Engineer: What is the target, and where does the binder sit on it?

Analyst: It is a bacterial phosphoesterase. The site spans helical surface, exposed loops and the edge of a sheet. The structures and all changes in binding are computed, with nothing measured.

Engineer: The target sequence is: MSYRIVVVSDSHGNLHALRRIVEHEYPFDMLIHCGDGVGDLFHAGIPLEAVVVRVPGNVDMGRVTDMEQVVFHDVGDRRIMVTHGDLFRLHQGYEDILREGRKSAADFIFFGHTHKKFLLPGKPLLFNPGPVSSGVYGLVTIDGEWRFEHRRLEEGQ

Our starting design, a 90-residue minibinder, is: MKKEELKELRKEIIELKNEIVELLKADNFSEEDYREVASIVLKALMSSASYNEMGVINFSEDFLKKMDEEDLKFVIKALREALEILKAKR

Backbone model:
Amino acid sequence: MSYRIVVVSDSHGNLHALRRIVEHEYPFDMLIHCGDGVGDLFHAGIPLEAVVVRVPGNVDMGRVTDMEQVVFHDVGDRRIMVTHGDLFRLHQGYEDILREGRKSAADFIFFGHTHKKFLLPGKPLLFNPGPVSSGVYGLVTIDGEWRFEHRRLEEGQ
Amino acid sequence: MKKEELKELRKEIIELKNEIVELLKADNFSEEDYREVASIVLKALMSSASYNEMGVINFSEDFLKKMDEEDLKFVIKALREALEILKAKR
């Protein structure tokens, strides 16, 4: 049975791109927003029954003071960790973010902040979808195994 | 007493959500109609999630059990508004 997760980050008010992603990937079961534009979700037309996971990024501060910055959630028999990434000194490598994921037995870490798509296999696996503001996002398909893809909106097509 | 009232509110949310889903399956509605309805409901749910500090938003019992009476009633109002919009466009 196929389960589809749309992974977005750093939308920064680009509602047009976010809406196109949601329309293009419809139908899907979960949307993950890794921060910097979580308010854009209100206008994206996300499927009513989809699970939404979101964390604040730098530009989301000041509206919602106590939103969880690191979220753990179980999907089937796997555990995901979602965070923006700014807490984990990403310019110095991934050791801190990996340590945090391992503490909670996460299988996969979804993050943003760097504005760079990224995939590092491992346990936990690291995945950054890249910035919606540049027309990039991720799709995770679960059909027995978890498959991670980076995708890009096409200009005009 | 209060637990029983909250349980009935959560049940109403699920029933309203199911009714909306069934109407949307009828294929009578545009993407814009769907987006309008989804935005109304998601905004209501996300307001509660922000209040309770949770980063996971859905219609699960675990999520709804964390909402207080005021939040549950607000979600119900949003679902009723969404349902009325769909009925008016049908």

How do they fit together?

Analyst: The binder's second helix lies along target residues L41 to L48, while binder loop residues G55 and I57 form backbone hydrogen bonds with target strand residues R54 and V52. This design is the first incumbent, the best so far, which each variant is built from and compared with.

Engineer: What does K17E/R35A/A49S/F59V do?

Analyst: Predicted binding is far weaker, and no reliable pose emerges. In the incumbent, binder K17 and R35 form salt bridges with target E49 and E23. Reversing one charge and deleting the other plausibly hurts, but these effects cannot be separated from the other substitutions.

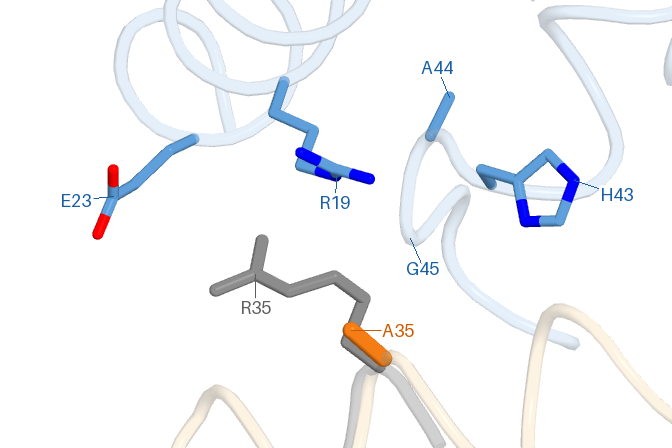
Binder R35A near target R19 and E23, with the old side chain gray, the new one orange and target residues blue. Each close-up shows one of several predicted models, with close polar atoms joined by dashes; the text follows the consensus of the predictions, so the two can differ.

Engineer: And A38Y/E53K/G55V?

Analyst: It ranks far lower. Binder A38 rests against target G45, whereas tyrosine spreads across G45 to L48. Binder V55 keeps the backbone pairing with target R54 but trades a hydrogen bond to target E68 for packing, and K53 still touches target D66. Binder K17 loses its salt bridge to target E49. The added bulk may displace the binder.

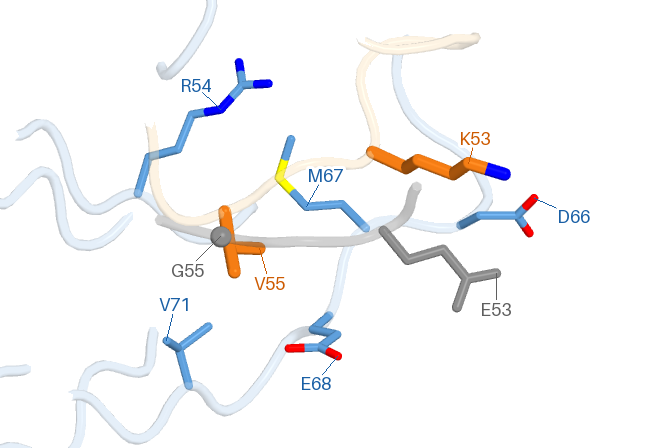
Binder G55V and E53K among target R54, D66, M67, E68 and V71.

Engineer: How does L42E/I57P/F59M fare?

Analyst: Predicted affinity is much lower, with no dependable placement of the binder. Binder L42 packs against target L41 and I46, a greasy setting for a charge. Proline at binder 57 lacks the backbone NH that could bond to target V52. Either could contribute, as could replacing binder F59, which grazes target L48.

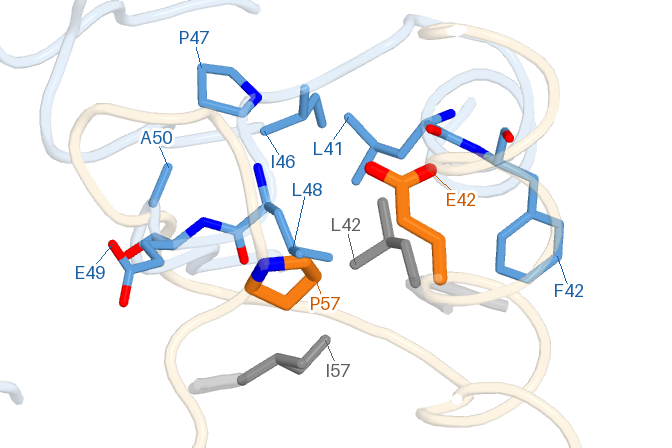
Binder I57P and L42E, overlaid on the earlier pose, near target L41, F42 and I46 to A50.

Engineer: What about E53L alone?

Analyst: It ranks much lower, and its pose is uncertain. Binder E53 lies against target D66, so removing the like charge might seem helpful. The contacts do not explain the result, though leucine may suit this polar spot poorly.

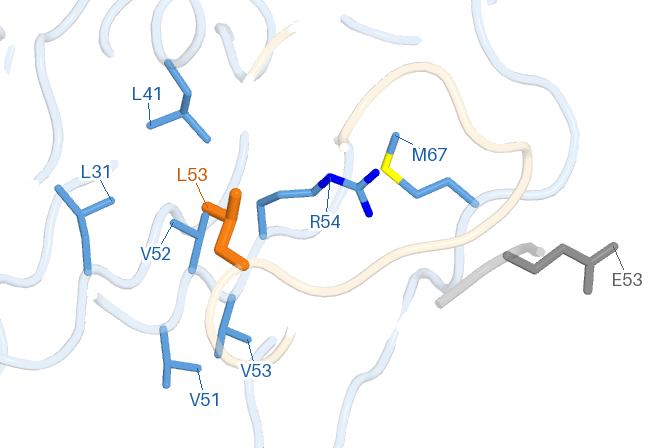
Binder E53L, overlaid on the earlier pose, with target V51 to R54 and M67.

Engineer: What happens with M46L?

Analyst: Predicted binding is essentially unchanged, so the incumbent stays. Methionine and leucine at binder 46 both pack against target L41 and F42, suggesting that either hydrophobic shape serves this patch.

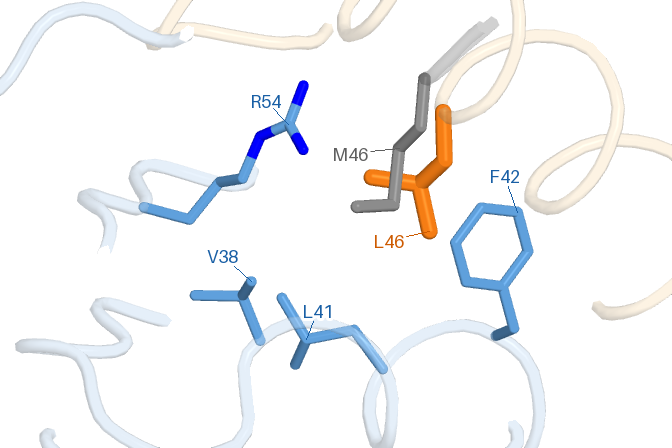
Binder M46L beside target V38, L41, F42 and R54.

Engineer: And S39N?

Analyst: Predicted binding is stronger, making this the new incumbent. Binder S39 hydrogen-bonds to the backbone of target F42. Asparagine keeps that bond, reaches the backbone of target A44 and G45, and packs against target F42 and H43. Its longer amide side chain seems well matched to the exposed backbone where the target's helix gives way to a loop.

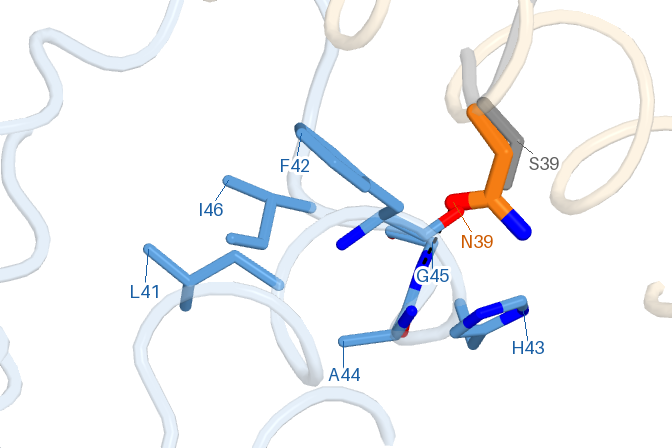
Binder S39N alongside target L41 to I46.

Engineer: What comes of K17Y/E31Y/L42I/E53K?

Analyst: Predicted affinity is far lower. Binder Y17 gives up the salt bridge to target E49 but bonds to the backbone of target L48, and binder Y31 bonds to the backbone of target A44 and G45. Binder I42 touches target F42 instead of L41 and I46, while binder K53 stays against target D66. Binder N39 loses its packing, so the new bonds may come at the expense of the central fit.

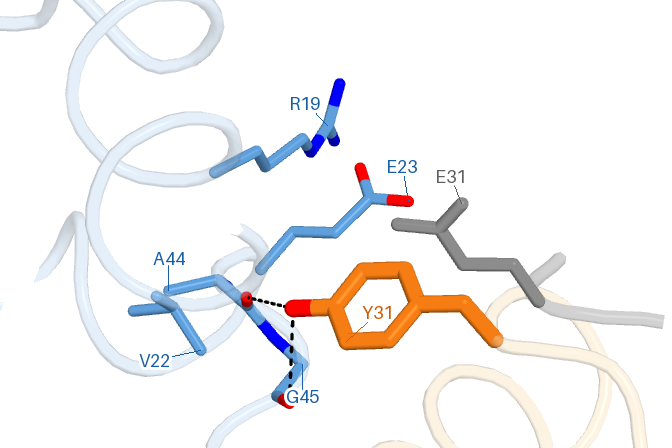
Binder E31Y near target R19, E23, A44 and G45.

Engineer: Where does E31Q/N52R/F74K rank?

Analyst: About level with the incumbent, so it is not kept. Binder Q31 touches target E23 without glutamate's like charge. Binder R52 only brushes target R54 and the region around D66, and position 74 stays out of the interface. Binder S50 loses its hydrogen bond to target R54, so small gains and losses may cancel.

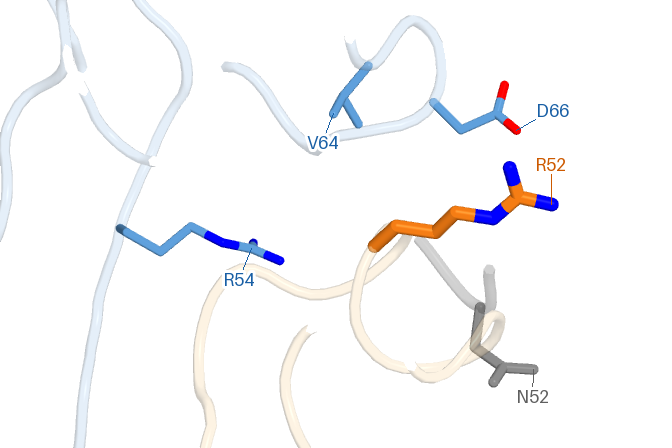
Binder N52R, with the old binder overlaid on the new pose, near target R54, V64 and D66.

Engineer: Does E61D change anything?

Analyst: Predicted affinity stays about the same, and the incumbent remains. Neither acid at binder 61 makes lasting contact with the target, which probably explains the indifference.

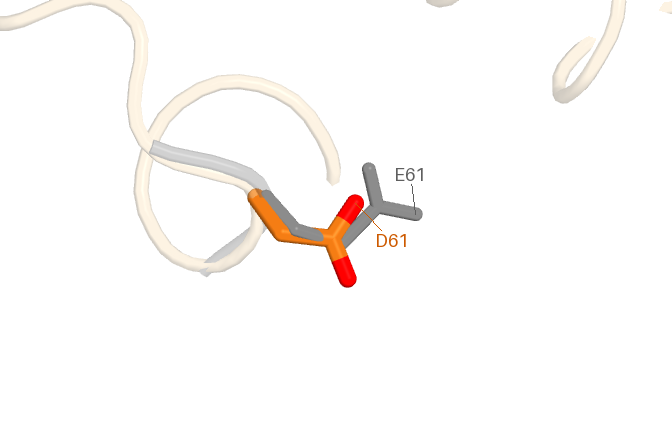
Binder E61D, with no target residue close enough to be drawn.

Engineer: How about V41A/L42Q/Y51S/N52R?

Analyst: It ranks higher, and all four substitutions carry forward. Where binder L42 only packs, glutamine hydrogen-bonds to the backbone of target I46 and P47 while still packing against I46. Binder A41 keeps valine's contact with target L48. Binder 51 and 52 previously have no lasting contacts; now the backbone of S51 bonds to target R54, and R52 grazes target R54 and M67. The salt bridge from binder K17 to target E49 disappears, so it seems dispensable here. Glutamine satisfying the loop's backbone is an appealing explanation, but no variant isolates it.

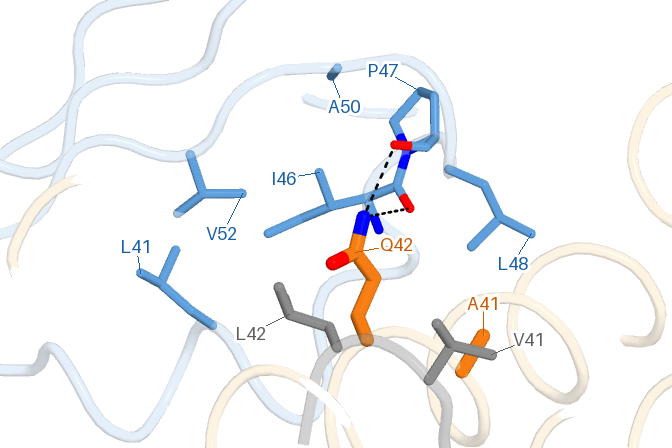
Binder L42Q and V41A near target L41, I46, P47 and L48.

Engineer: What does Y34N/R35L/K43R give?

Analyst: There is no real change in predicted binding, so it is set aside. Binder 34 loses its contact with target Y26, and binder L35 keeps contact with target R19 but forfeits the salt bridge to target E23. Binder R43 still packs against target F42 and adds hydrogen bonds to its backbone and to target H43, which may compensate.

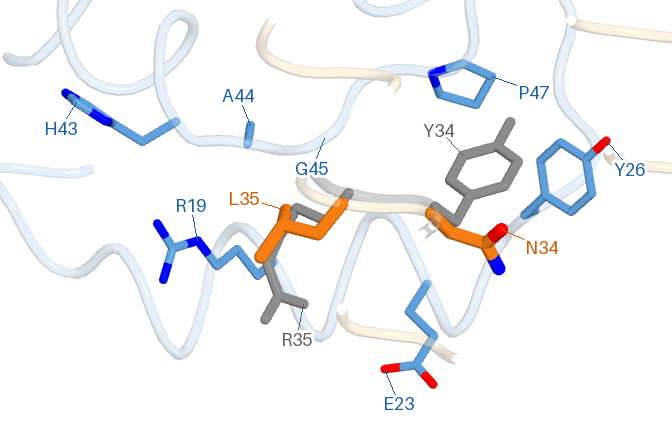
Binder R35L and Y34N near target R19, E23, Y26 and G45.

Engineer: And N39W/K43F/I57D?

Analyst: Predicted binding is much weaker. Binder W39 packs against target F42 and H43 but loses asparagine's hydrogen bonds to the target backbone, and binder Q42 loses its own as well. Binder F43 touches target F42, as lysine does, and binder D57 gains a salt bridge with target R54. I suspect the lost backbone bonds outweigh that gain.

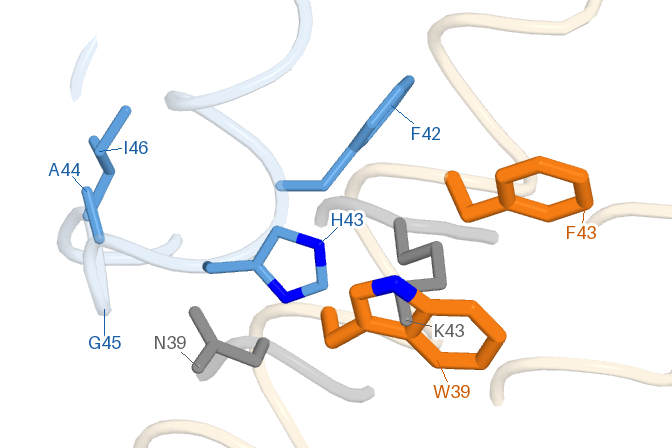
Binder N39W and K43F alongside target F42 to I46.

Engineer: What is the effect of F59R?

Analyst: This single substitution ranks far lower. Binder F59 packs against target L48, whereas arginine only skims target L48 and E49. Binder Q42 also loses its bond to the backbone of target I46. The ring probably provides hydrophobic support that a flexible, charged side chain cannot, even with an acid nearby.

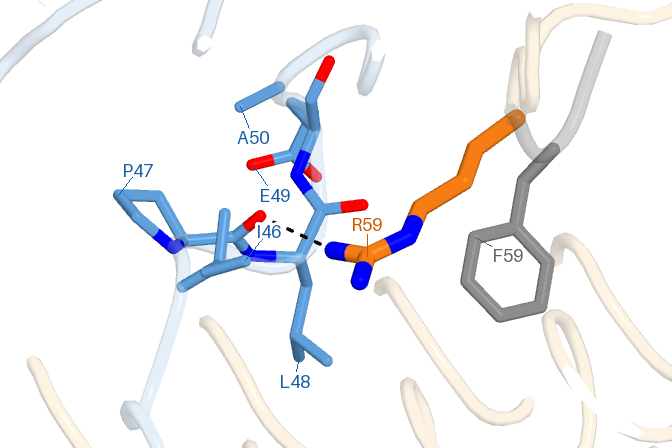
Binder F59R near target I46 to A50.

Engineer: How does E31Q/I57A/N58T compare?

Analyst: Predicted affinity is higher, and this becomes the incumbent. Binder Q31 removes a like charge beside target E23. Binder A57 drops isoleucine's packing against target R54 but keeps the backbone pairing with target V52, and T58, like asparagine, rests on target V51. Binder M46 and S51 gain contacts with target R54, and binder R52 with target D66. Alanine may free up room and threonine suits extended backbone, but the credit belongs to the set, particularly as E31Q also appears in a neutral variant.

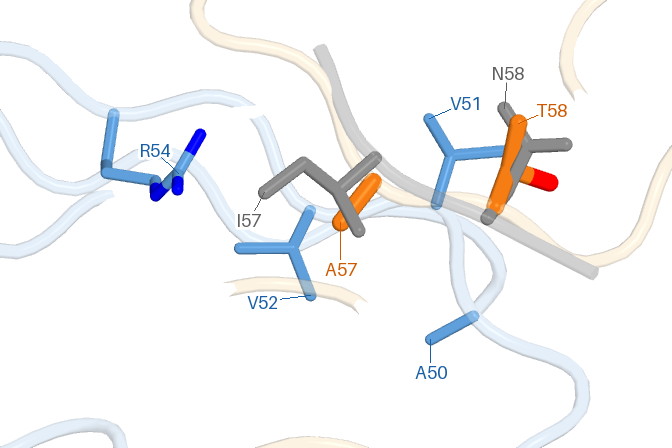
Binder I57A and N58T beside target A50, V51, V52 and R54.

Engineer: What about E53K on its own?

Analyst: It ranks about the same and is not adopted. Both side chains at binder 53 only graze target D66 and E68, so the charge seems to matter little here. This hints that other substitutions drive the earlier losses involving E53K, although the backgrounds differ.

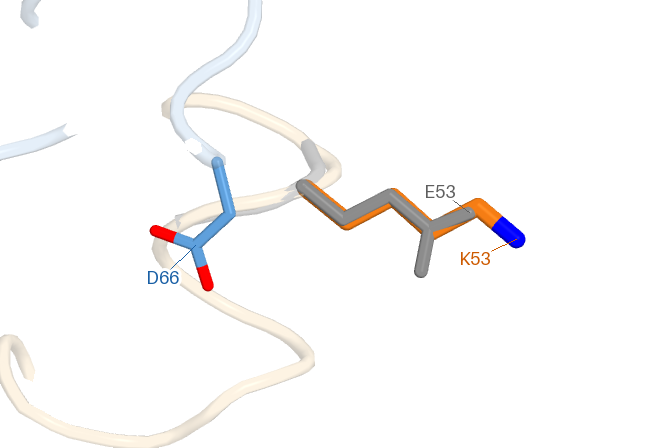
Binder E53K near target D66.

Engineer: And Q31E/V56E/F59W?

Analyst: Predicted binding is weaker, so the incumbent holds. Binder 31 loses contact with target E23. Binder E56 adds a hydrogen bond to valine's packing against target H73. Binder W59 bonds to the backbone of target L48 but shifts its packing to E49, and binder I20 also leaves target L48. Poorer coverage of that leucine may outweigh the new polar contacts, including a restored salt bridge between binder K17 and target E49.

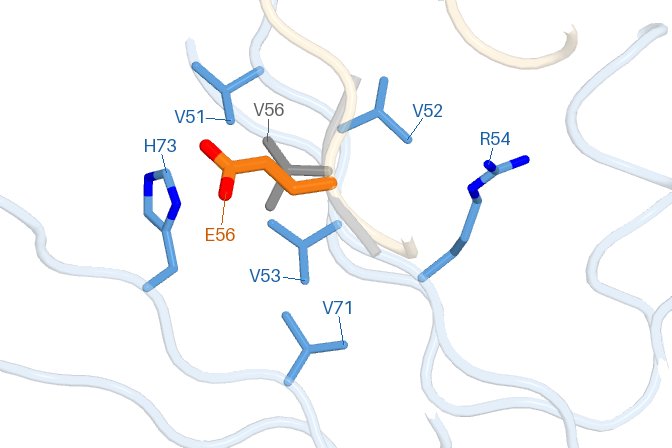
Binder V56E near target V51 to R54, V71 and H73.

Engineer: Which design is best overall?

Analyst: The one carrying E31Q/S39N/V41A/L42Q/Y51S/N52R/I57A/N58T. It ranks far higher than the start, and its modelled interface is confident. Its sequence is: MKKEELKELRKEIIELKNEIVELLKADNFSQEDYREVANIAQKALMSSASSREMGVATFSEDFLKKMDEEDLKFVIKALREALEILKAKR

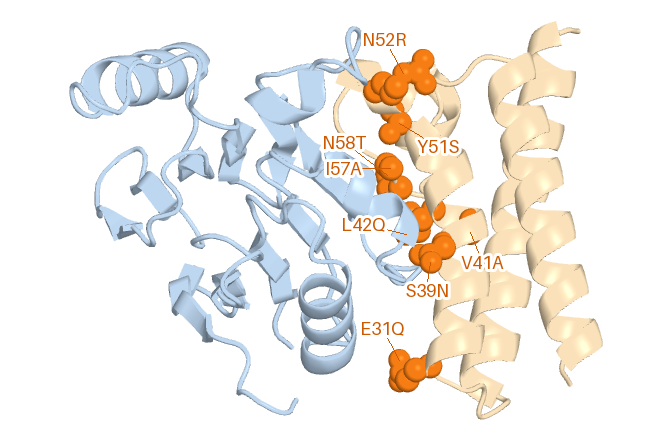
The final complex, with the target pale blue, the binder pale orange and side chains that differ from the start as orange spheres.

Engineer: So what does this target want from a binder?

Analyst: The predictions favor amide side chains that hydrogen-bond to the target's backbone from A44 to P47: asparagine at binder 39 and, on less direct evidence, glutamine at 42. They also favor hydrophobic cover, with binder F59, I20, V21 and A41 around target L48, and methionine or leucine at binder 46 against target L41 and F42.

At the sheet edge, the best design pairs the backbones of binder G55 and A57 with target R54 and V52, with binder T58 on target V51 and V56 on target H73. Nearby, binder S51 hydrogen-bonds to target R54, and binder R52 forms a salt bridge with target D66.

The clearest things to avoid are arginine at binder 59 and leucine at 53. Bulk at binder 38, 39 or 55, glutamate at 42 and proline at 57 are suspect, though seen only in combinations. Extra salt bridges do not reliably improve predicted binding, so the backbone bonds and the packing around target L48 come first.